# Design review: a nanobody against a DUF1801 domain-containing protein

The target was a DUF1801 domain-containing protein from a Euryarchaeota archaeon.

Target sequence: MKNDKFVFLWSQIVELVKLECEGLNIIREQPGDLRIETLEGRPFVTIRIQRRHVGVYLLPLYYHQHLITKYIDELRKGKTTLYFTQNTNVDEVEIRNLIQNCRTMIGRY

Starting nanobody, numbered sequentially along the chain: DVQLVESGGGLVNPGGSLRLSCAASGRTERIYGMGWFRQAPGKEREFVVAINWIGDTSDAVSLEGRFTISRDNAKNTVYLQINSLRPEDTAVYYCASSDVIGDVENFEEDIADYWGQGTLVTVSS

Modelled complex:
């Protein structure tokens, strides 16, 4: 794990994301690194502790950027990557809605 | 579970061209991004260029477009074409891959999962 100071933030985000991922394949789950794939084996979401942030990587967003709200857009770097730091206000409703909406794109990315 | 092997390094004259290869093996179905980094003597390793699984690319602006990445999916291989070589391009060139990258402009050393051993490029003076 690259930076222990993010363990609480990472865990908070993981809890929110997992609520919306029932029935998907958790292929790796360890402190600081969660990877979830579709049943067909395609990446869906990864949540990883990096040196300076917690990264949330959502491959569906590469193809379906219409799902982005203003809150999510302010966290984005590029198309698929959300950056969370200790200063980030974690909006539970926004995050859960994003994951739920990305889930509706399974099979279409 | 992914192995990356670079090749094609060597000694070249200034103004010349060189093509490096990075062959991937193992769990290659999980590679969604690949890229090249380089490390000159006494310097930090720096980003050169990346490609994602659909073929979008991004390169370091400071390199003035002299570095081009391409991919051969049948061979699980990416290539780095280096043109107009300069002495300051002398470095060890590393291939890296990621199973989470969809954003080639964000292909940082931090998100790379697997690394090759490096191949040395020397541009003579």
């Amino acid at each position: 794990m690259k930076n222990d100071k993010f363990v609480f933030l990472w865990s908070q985000i993981v809890e929110l994301v997992k609520l919306e991922c029932e029935g998907l394949n958790i292929i790796r789950e360890q402190p600081g690194d969660l990877r979830i794939e579709t049943l067909e084996g395609r990446p869906f979401v990864t949540i990883r502790i990096q040196r300076r942030h917690v990264g949330v990587y959502l491959l569906p967003l590469y193809y379906h950027q219409h799902l982005i709200t203003k809150y999510i857009d302010e966290l984005r770097k590029g198309k698929t990557t959300l950056y969370f730091t200790q200063n980030t206000n974690v909006d539970e409703v926004e995050i859960r809605n994003l994951i739920q909406n990305c889930r509706t794109m399974i099979g279409r990315y | 579970d992914v192995q990356l092997v670079e090749s094609g390094g060597g000694l070249v004259n200034p103004g010349g061209s060189l093509r490096l290869s990075c062959a991937a093996s193992g769990r290659t179905e999980r590679i969604y991004g690949m890229g090249w980094f380089r490390q000159a003597p006494g310097k930090e390793r720096e980003f050169v260029v990346a490609i994602n699984w659909i073929g979008d690319t991004s390169d370091a602006v400071s390199l003035e477009g002299r570095f081009t990445i391409s991919r051969d999916n049948a061979k699980n291989t990416v290539y780095l074409q280096i043109n107009s070589l300069r002495p300051e391009d002398t470095a060890v060139y590393y291939c890296a891959s990621s199973d989470v990258i969809g954003d080639v402009e964000n292909f940082e050393e931090d998100i790379a999962d697997y690394w090759g051993q490096g191949t040395l490029v020397t541009v003579s003076s």

Nothing was measured in a lab: structures and outcomes alike were computed predictions.

## Step 1: Y32V/D103Q/E105D/D113T

In the Y32V/D103Q/E105D/D113T variant, predicted recognition of the target was far poorer than in the starting design, which remained the reference. The variant could not be placed reliably, so its contacts were unknown.

Originally, Tyr32 in the binder's CDR1 lay against target Pro43. In CDR3, Asp103 hydrogen-bonded to the target's Lys79–Thr81 stretch, Glu105 grazed target Gly78, and Asp113 formed salt bridges with target Arg35 and Arg48. Disturbing these together probably removed too much support.

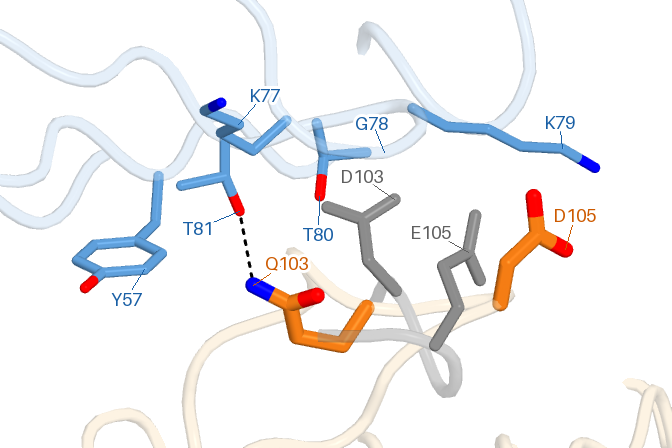
D103Q and E105D near target Gly78–Thr81, with old side chains gray, new ones orange and target residues blue. In every panel, a dashed line is a polar contact in that particular model; the text follows the consensus of the predictions, so the two can differ.

## Step 2: V100L/N106Y

The V100L/N106Y variant, mutated in CDR3, was predicted to bind about as well as the reference and was not kept. Leu100 retained valine's contact with target Tyr57 and also reached Thr46 and Arg48. Tyr106 lay against target Lys77 and Gly78 but lacked asparagine's hydrogen bond to the Lys77 backbone, and binder Asp103 released target Thr81. Added packing may have balanced lost hydrogen bonds.

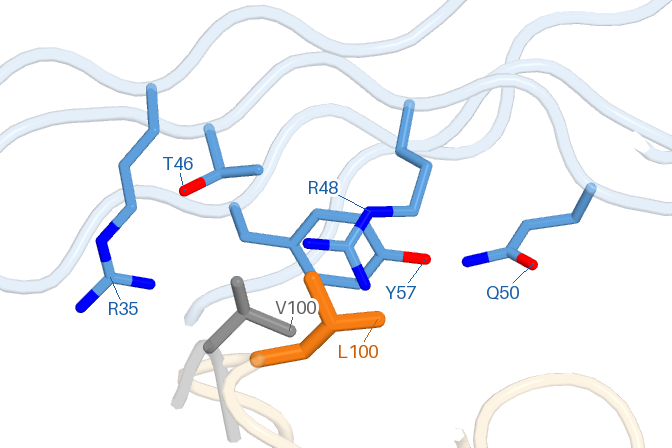
V100L beside target Thr46, Arg48 and Tyr57.

## Step 3: R30K/D56F/V100K/D113R

For R30K/D56F/V100K/D113R, the computed verdict was strongly destabilizing for binding, and the reference stood. No dependable pose emerged. Previously, Arg30 in CDR1 had paired with target Glu37, and Asp56 in CDR2 had made a hydrogen bond to target Tyr62 that phenylalanine could not reproduce. Binder Lys100 and Arg113 would have brought positive charge toward target Arg35 and Arg48, making repulsion a plausible contributor.

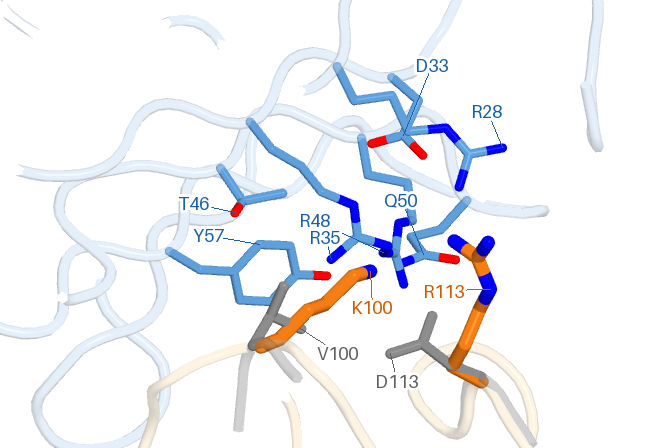
V100K and D113R, laid onto the earlier design's pose, near target Arg35, Arg48 and Tyr57.

## Step 4: Y32F/E105M

Y32F/E105M left predicted binding strength about equal to the reference's and was not carried forward. Phe32 rested on target Pro43 as tyrosine had, suggesting that the ring mattered more than the hydroxyl. Met105, like glutamate, only brushed target Gly78. Elsewhere, binder Asp99 gained a salt bridge to target Arg28, while Asp103 lost its bonds to target Thr81.

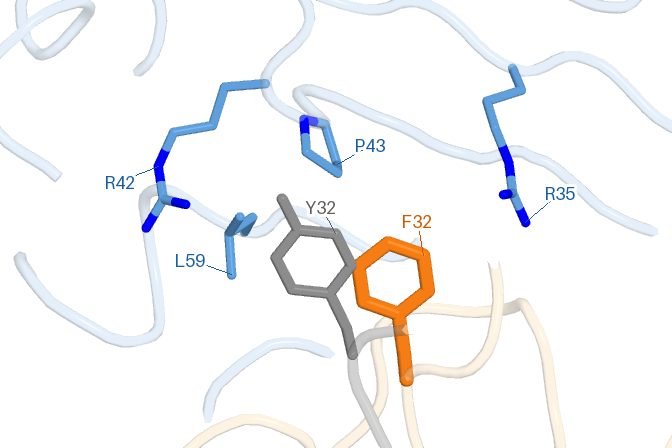
Y32F beside target Arg42, Pro43 and Leu59.

## Step 5: R30H/D99E/D103L/D113N

The R30H/D99E/D103L/D113N variant showed poorer predicted binding and was dropped. Leu103 packed against target Tyr57 and Thr81 but could not supply aspartate's hydrogen bonds. Binder His30 and Asn113 lost their predecessors' salt bridges, and Glu99 in CDR3 paired with target Arg28 instead of Arg35 and Arg48. Any of these polar losses could have contributed.

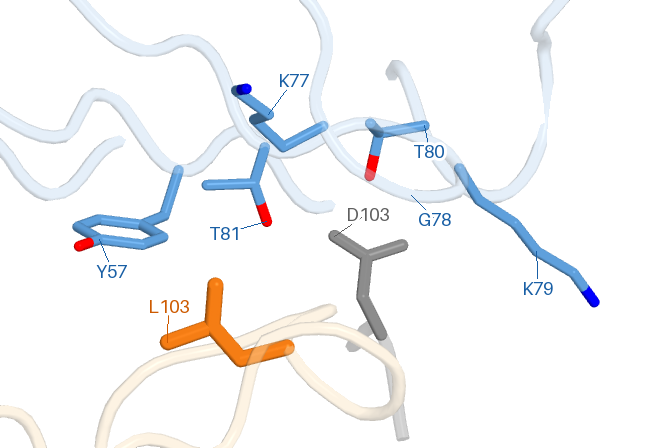
D103L beside target Tyr57 and Lys77–Thr81.

## Step 6: I54Q/D56N

With I54Q/D56N in CDR2, predicted recognition roughly equalled that of the reference, which was retained. Gln54 preserved isoleucine's packing against Tyr62, on a target helix, and added a hydrogen bond. Asn56 bonded to that tyrosine as aspartate had, so this contact apparently needed no charge.

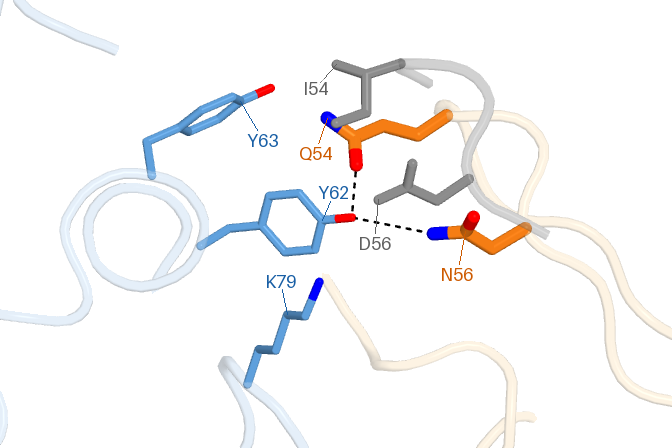
I54Q and D56N near target Tyr62 and Tyr63.

## Step 7: Y32L/N52Y/G102S/D103Q

The Y32L/N52Y/G102S/D103Q variant was expected to bind worse and was set aside. The binder shifted, and Leu32 lost the ring's contact with target Pro43. Gln103 still touched target Gly78 and Lys79 but without hydrogen bonds, suggesting that this loop suited the shorter, charged aspartate. Binder positions 52 (CDR2) and 102 (CDR3) made little contact before or after.

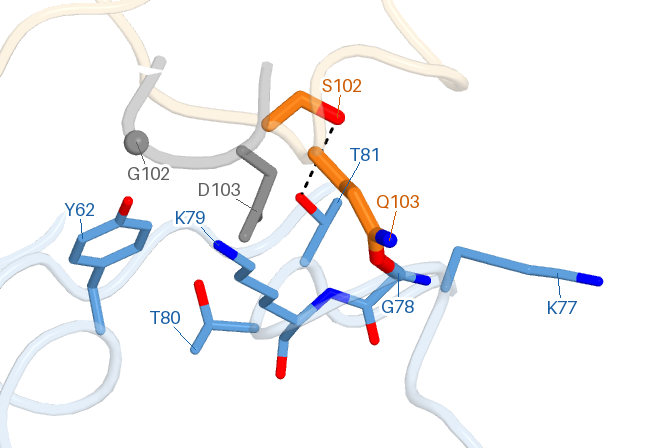
D103Q and G102S near target Gly78–Thr81.

## Step 8: I111T/D113T

The CDR3 pair I111T/D113T was computed to be roughly neutral for binding and was not adopted. Thr111, like isoleucine, only skimmed the target. Thr113 gave up the salt bridges to target Arg35 and Arg48, but binder Asp99 gained one to target Arg28 and a backbone hydrogen bond to Arg35, perhaps compensating.

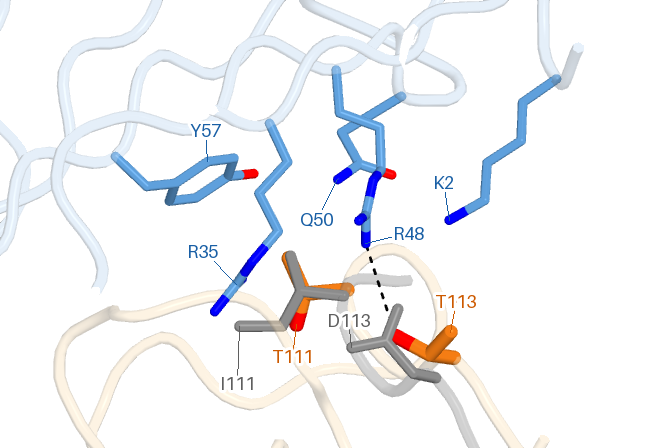
I111T and D113T near target Arg35, Arg48 and Gln50.

## Step 9: R30K/N52R

R30K/N52R rendered the binder about equally potent in predicted binding, so the reference stayed. Lys30 lost arginine's salt bridge to target Glu37, which thus seemed dispensable. Arg52 remained at the fringe of target Tyr62. Binder Asp56 lost its bond to that tyrosine, while Ile54 gained contact with target Leu59.

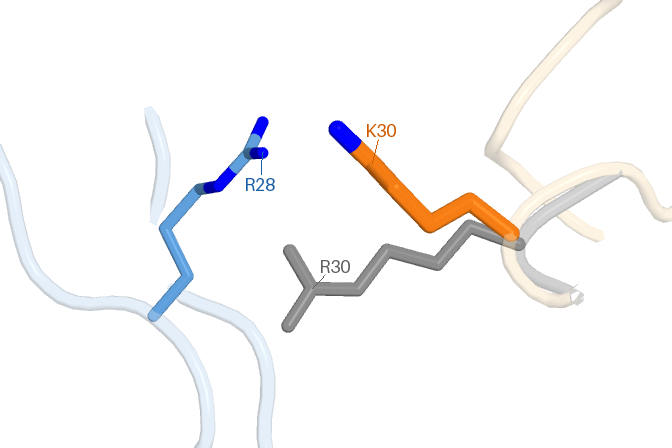
R30K near target Arg28, with the old binder laid onto the new pose.

## Step 10: W53Y/G102Y/D110Q/D113P

The W53Y/G102Y/D110Q/D113P variant showed better predicted binding and became the reference. In a shifted pose, Tyr53 in CDR2 hydrogen-bonded to target Tyr62, whereas tryptophan had only grazed Leu59 and Tyr63. Binder Tyr102 made little contact.

In CDR3, Gln110 traded salt bridges with target Lys2 and Arg51 for packing against Gln50, and binder Pro113 gave up aspartate's arginine pairings. Binder Asp99, however, gained bonds to target Arg28 and Arg35. The new fit may have outweighed the losses, though no single mutation could be credited.

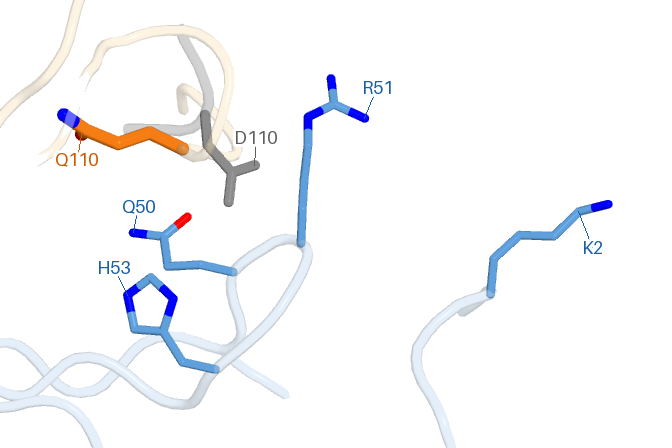
D110Q beside target Lys2, Gln50 and Arg51.

## Step 11: D99E/N106F

In the D99E/N106F variant, modelled recognition was far poorer than in the new reference, which stood. Glu99 kept salt bridges to target Arg28 and Arg35 but lost Arg48. Phe106 settled against target Lys77 and Gly78, where asparagine had no longer made lasting contact. The binder moved, and its Ile101 left target Leu59 and Tyr62. Either larger side chain might have driven this rearrangement.

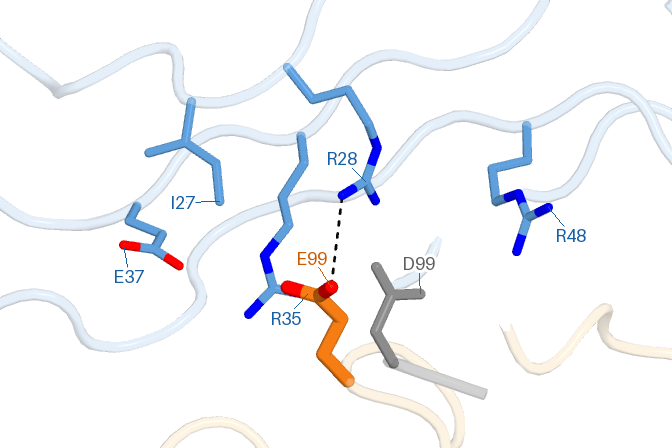
D99E among target Arg28, Arg35 and Arg48.

## Step 12: Y32S/V104I

The Y32S/V104I variant was predicted to bind worse and was discarded. The small Ser32 lost tyrosine's packing against target Pro43, and binder Ile101 again left target Leu59 and Tyr62. Position 104 in CDR3 made no lasting contact with either side chain, so the missing ring was the likelier cause, though it was not tested alone.

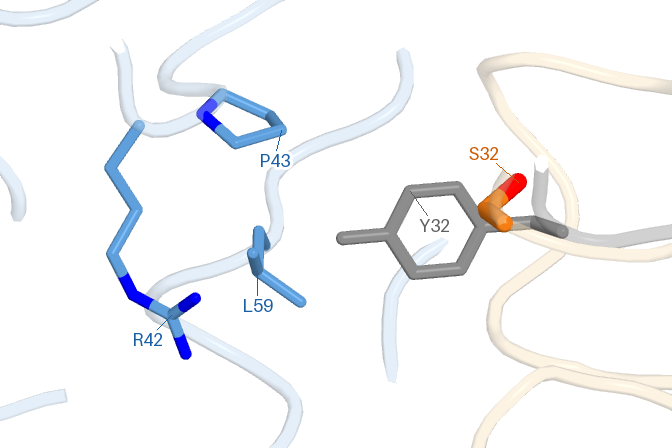
Y32S near target Arg42, Pro43 and Leu59.

## Step 13: R30T/Y32F/Y102N/Y114L

For R30T/Y32F/Y102N/Y114L, the predicted effect on binding was destabilizing, leaving the reference unchanged. Thr30 lost the salt bridge to target Glu37, and Leu114 in CDR3 lost tyrosine's hydrogen bond to target Arg28. Phe32 still covered target Pro43, and binder position 102 stayed peripheral. The polar losses offered the simplest explanation.

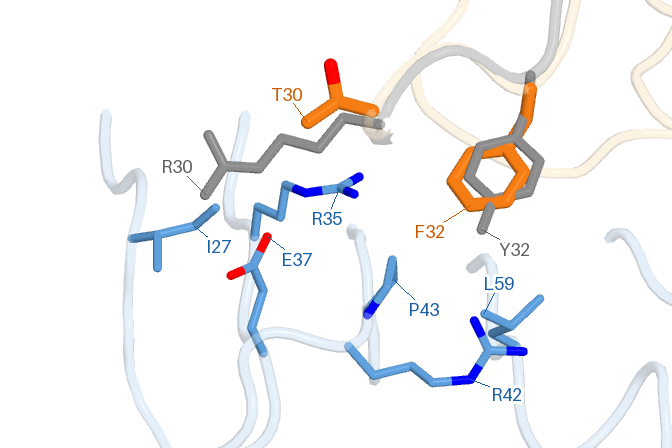
Y32F and R30T near target Arg35, Glu37 and Pro43.

## Step 14: Y53M/D99Q

Y53M/D99Q was expected to make the nanobody a weaker binder and was not kept. Met53 lost the hydrogen bond to target Tyr62. Neutral Gln99 hydrogen-bonded to target Arg35, whereas aspartate had formed salt bridges with Arg28, Arg35 and Arg48. This suggested that the arginine cluster favored an acid, although Y53M may have shared responsibility.

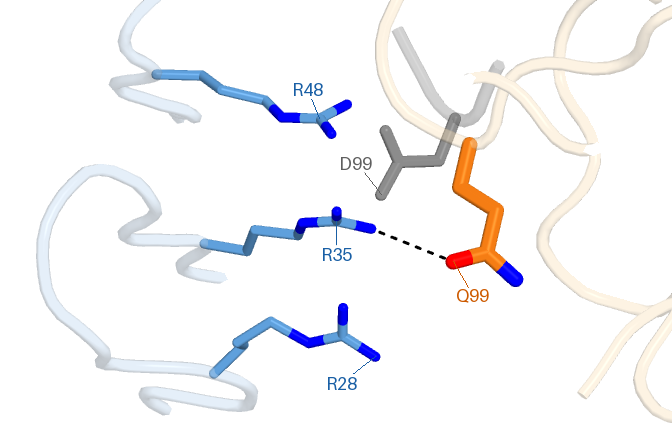
D99Q among target Arg28, Arg35 and Arg48.

## Step 15: D99E/Q110D/I111L/P113D

The D99E/Q110D/I111L/P113D variant showed better computed binding and became the reference. The restored Asp110 paired with target Lys2 and Arg51, and the restored Asp113 with target Arg48. Leu111 kept isoleucine's packing against target Gln50 and added Tyr57.

With the pose shifted, Glu99 held target Arg28, Arg35 and also Arg48, which it had missed in step 11. Richer charge pairing probably helped, and glutamate's fit appeared to depend on the surrounding mutations.

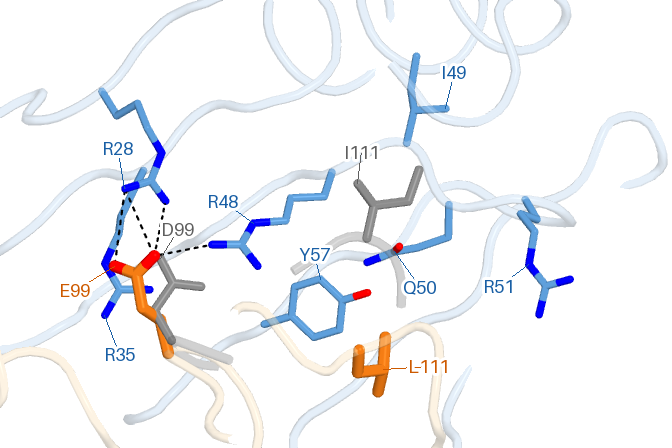
D99E and I111L near target Arg28, Arg35, Arg48, Gln50 and Tyr57.

## Step 16: Y53W/D56N

With Y53W/D56N, predicted recognition improved, and both mutations entered the reference. Tyr53 had touched target Leu59 and by now hydrogen-bonded to Tyr63; the broader tryptophan spread across Leu59, Tyr62 and Tyr63. Asn56 preserved the bond to target Tyr62. Fuller coverage of this helical patch was a plausible reason, though the mutations were not separated.

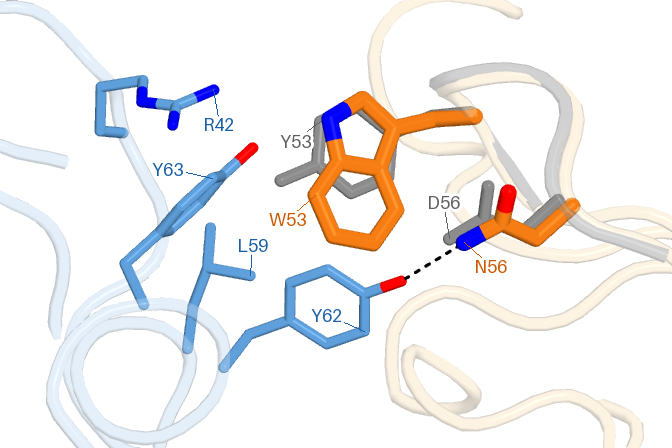
Y53W and D56N beside target Leu59, Tyr62 and Tyr63.

## Step 17: R30K/Y32N/N56G/V100R

The R30K/Y32N/N56G/V100R variant was predicted to bind far worse and was rejected. Where valine had packed against target Thr46 and Tyr57, binder Arg100 put a probably repulsive charge beside target Arg35. Asn32 lost target Pro43, and Gly56 lost target Tyr62. In the altered pose, binder Lys30 bonded to the backbone of target Gly41, but Trp53 came off target Leu59 and Tyr62.

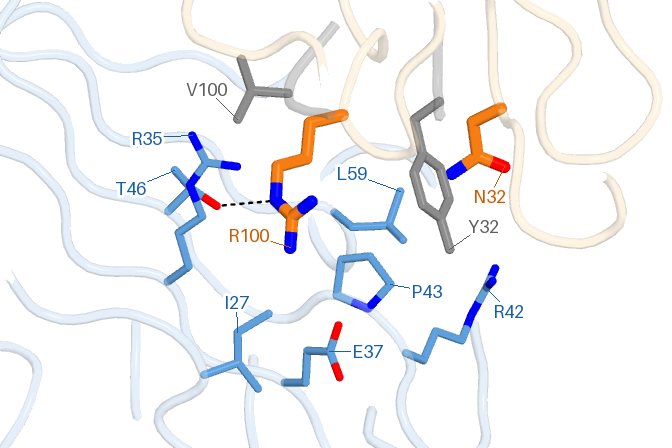
V100R and Y32N near target Arg35, Pro43 and Thr46.

## Step 18: Y32F/D113R

The computed verdict on Y32F/D113R was destabilizing for binding, and the reference held. Phe32 kept target Pro43 and added Leu59. Arg113 found a salt bridge with target Asp33, but gave up the one with Arg48 and sat near the positive charges of Arg28 and Arg48. Since Y32F had been tolerated in step 4, repulsion seemed the likelier cause.

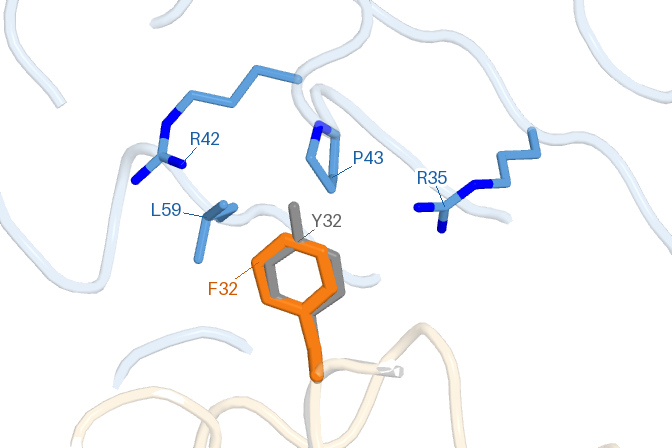
Y32F beside target Pro43 and Leu59.

## Step 19: I101L/D110E

I101L/D110E, in CDR3, was predicted to strengthen binding and became the reference. Neither residue at binder position 101 made lasting contact. Glu110 kept the backbone-mediated hydrogen bonds with target Lys2 and Arg51 and packed against Gln50, but lost the Arg51 salt bridge. Binder Val100 gained contact with target Arg48. These exchanges did not clearly explain the improvement.

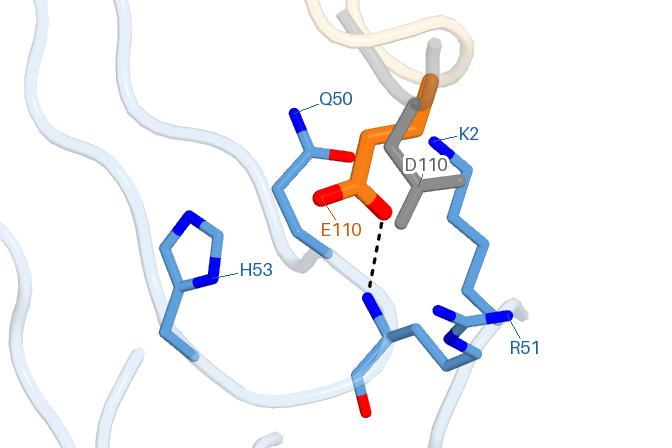
D110E beside target Lys2, Gln50 and Arg51.

## Final design: D56N/D99E/I101L/G102Y/D110E/I111L

The step 19 variant was the best overall, with a confidently modelled interface and far better predicted binding than the start.

Final sequence: DVQLVESGGGLVNPGGSLRLSCAASGRTERIYGMGWFRQAPGKEREFVVAINWIGNTSDAVSLEGRFTISRDNAKNTVYLQINSLRPEDTAVYYCASSEVLYDVENFEEELADYWGQGTLVTVSS

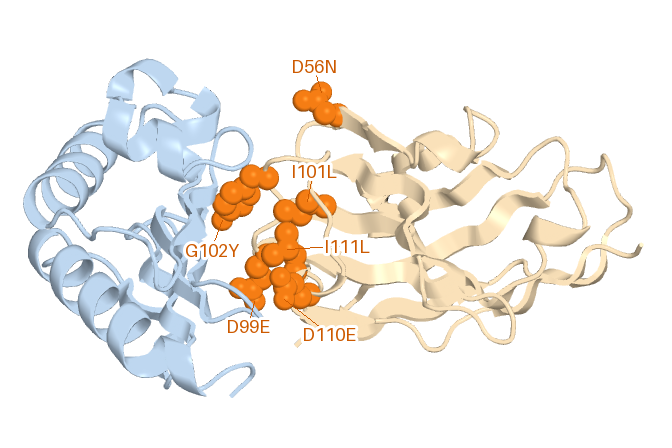
The final complex, with the target pale blue, the binder pale orange and side chains that differ from the start as orange spheres.

## What the predictions favored

The predictions favored an acidic CDR3 facing the target's basic surface. An acid at binder position 99 engaged target Arg28, Arg35 and Arg48, supported by the more replaceable binder Asp113. Binder Asp103 hydrogen-bonded to the target loop at Lys79 and Thr80, and every variant replacing it fared worse, though none changed it alone. Binder Glu108, never varied, bonded to target Lys77 and Tyr83, while position 110 accepted aspartate, glutamate or glutamine.

Around these polar contacts, the favored packing came from an aromatic ring at binder position 32 on target Pro43, Trp53 across the target's Leu59/Tyr62/Tyr63 patch, and valine or leucine at 100 against target Tyr57. In the final model, binder Tyr102 and Leu111 also met that tyrosine. Asparagine or aspartate at binder position 56 could hydrogen-bond to target Tyr62.

Although all the evidence came from combined mutations, the predictions argued against positive charge at binder positions 100 and 113, neutralizing 99 or 103, and removing the ring at 32.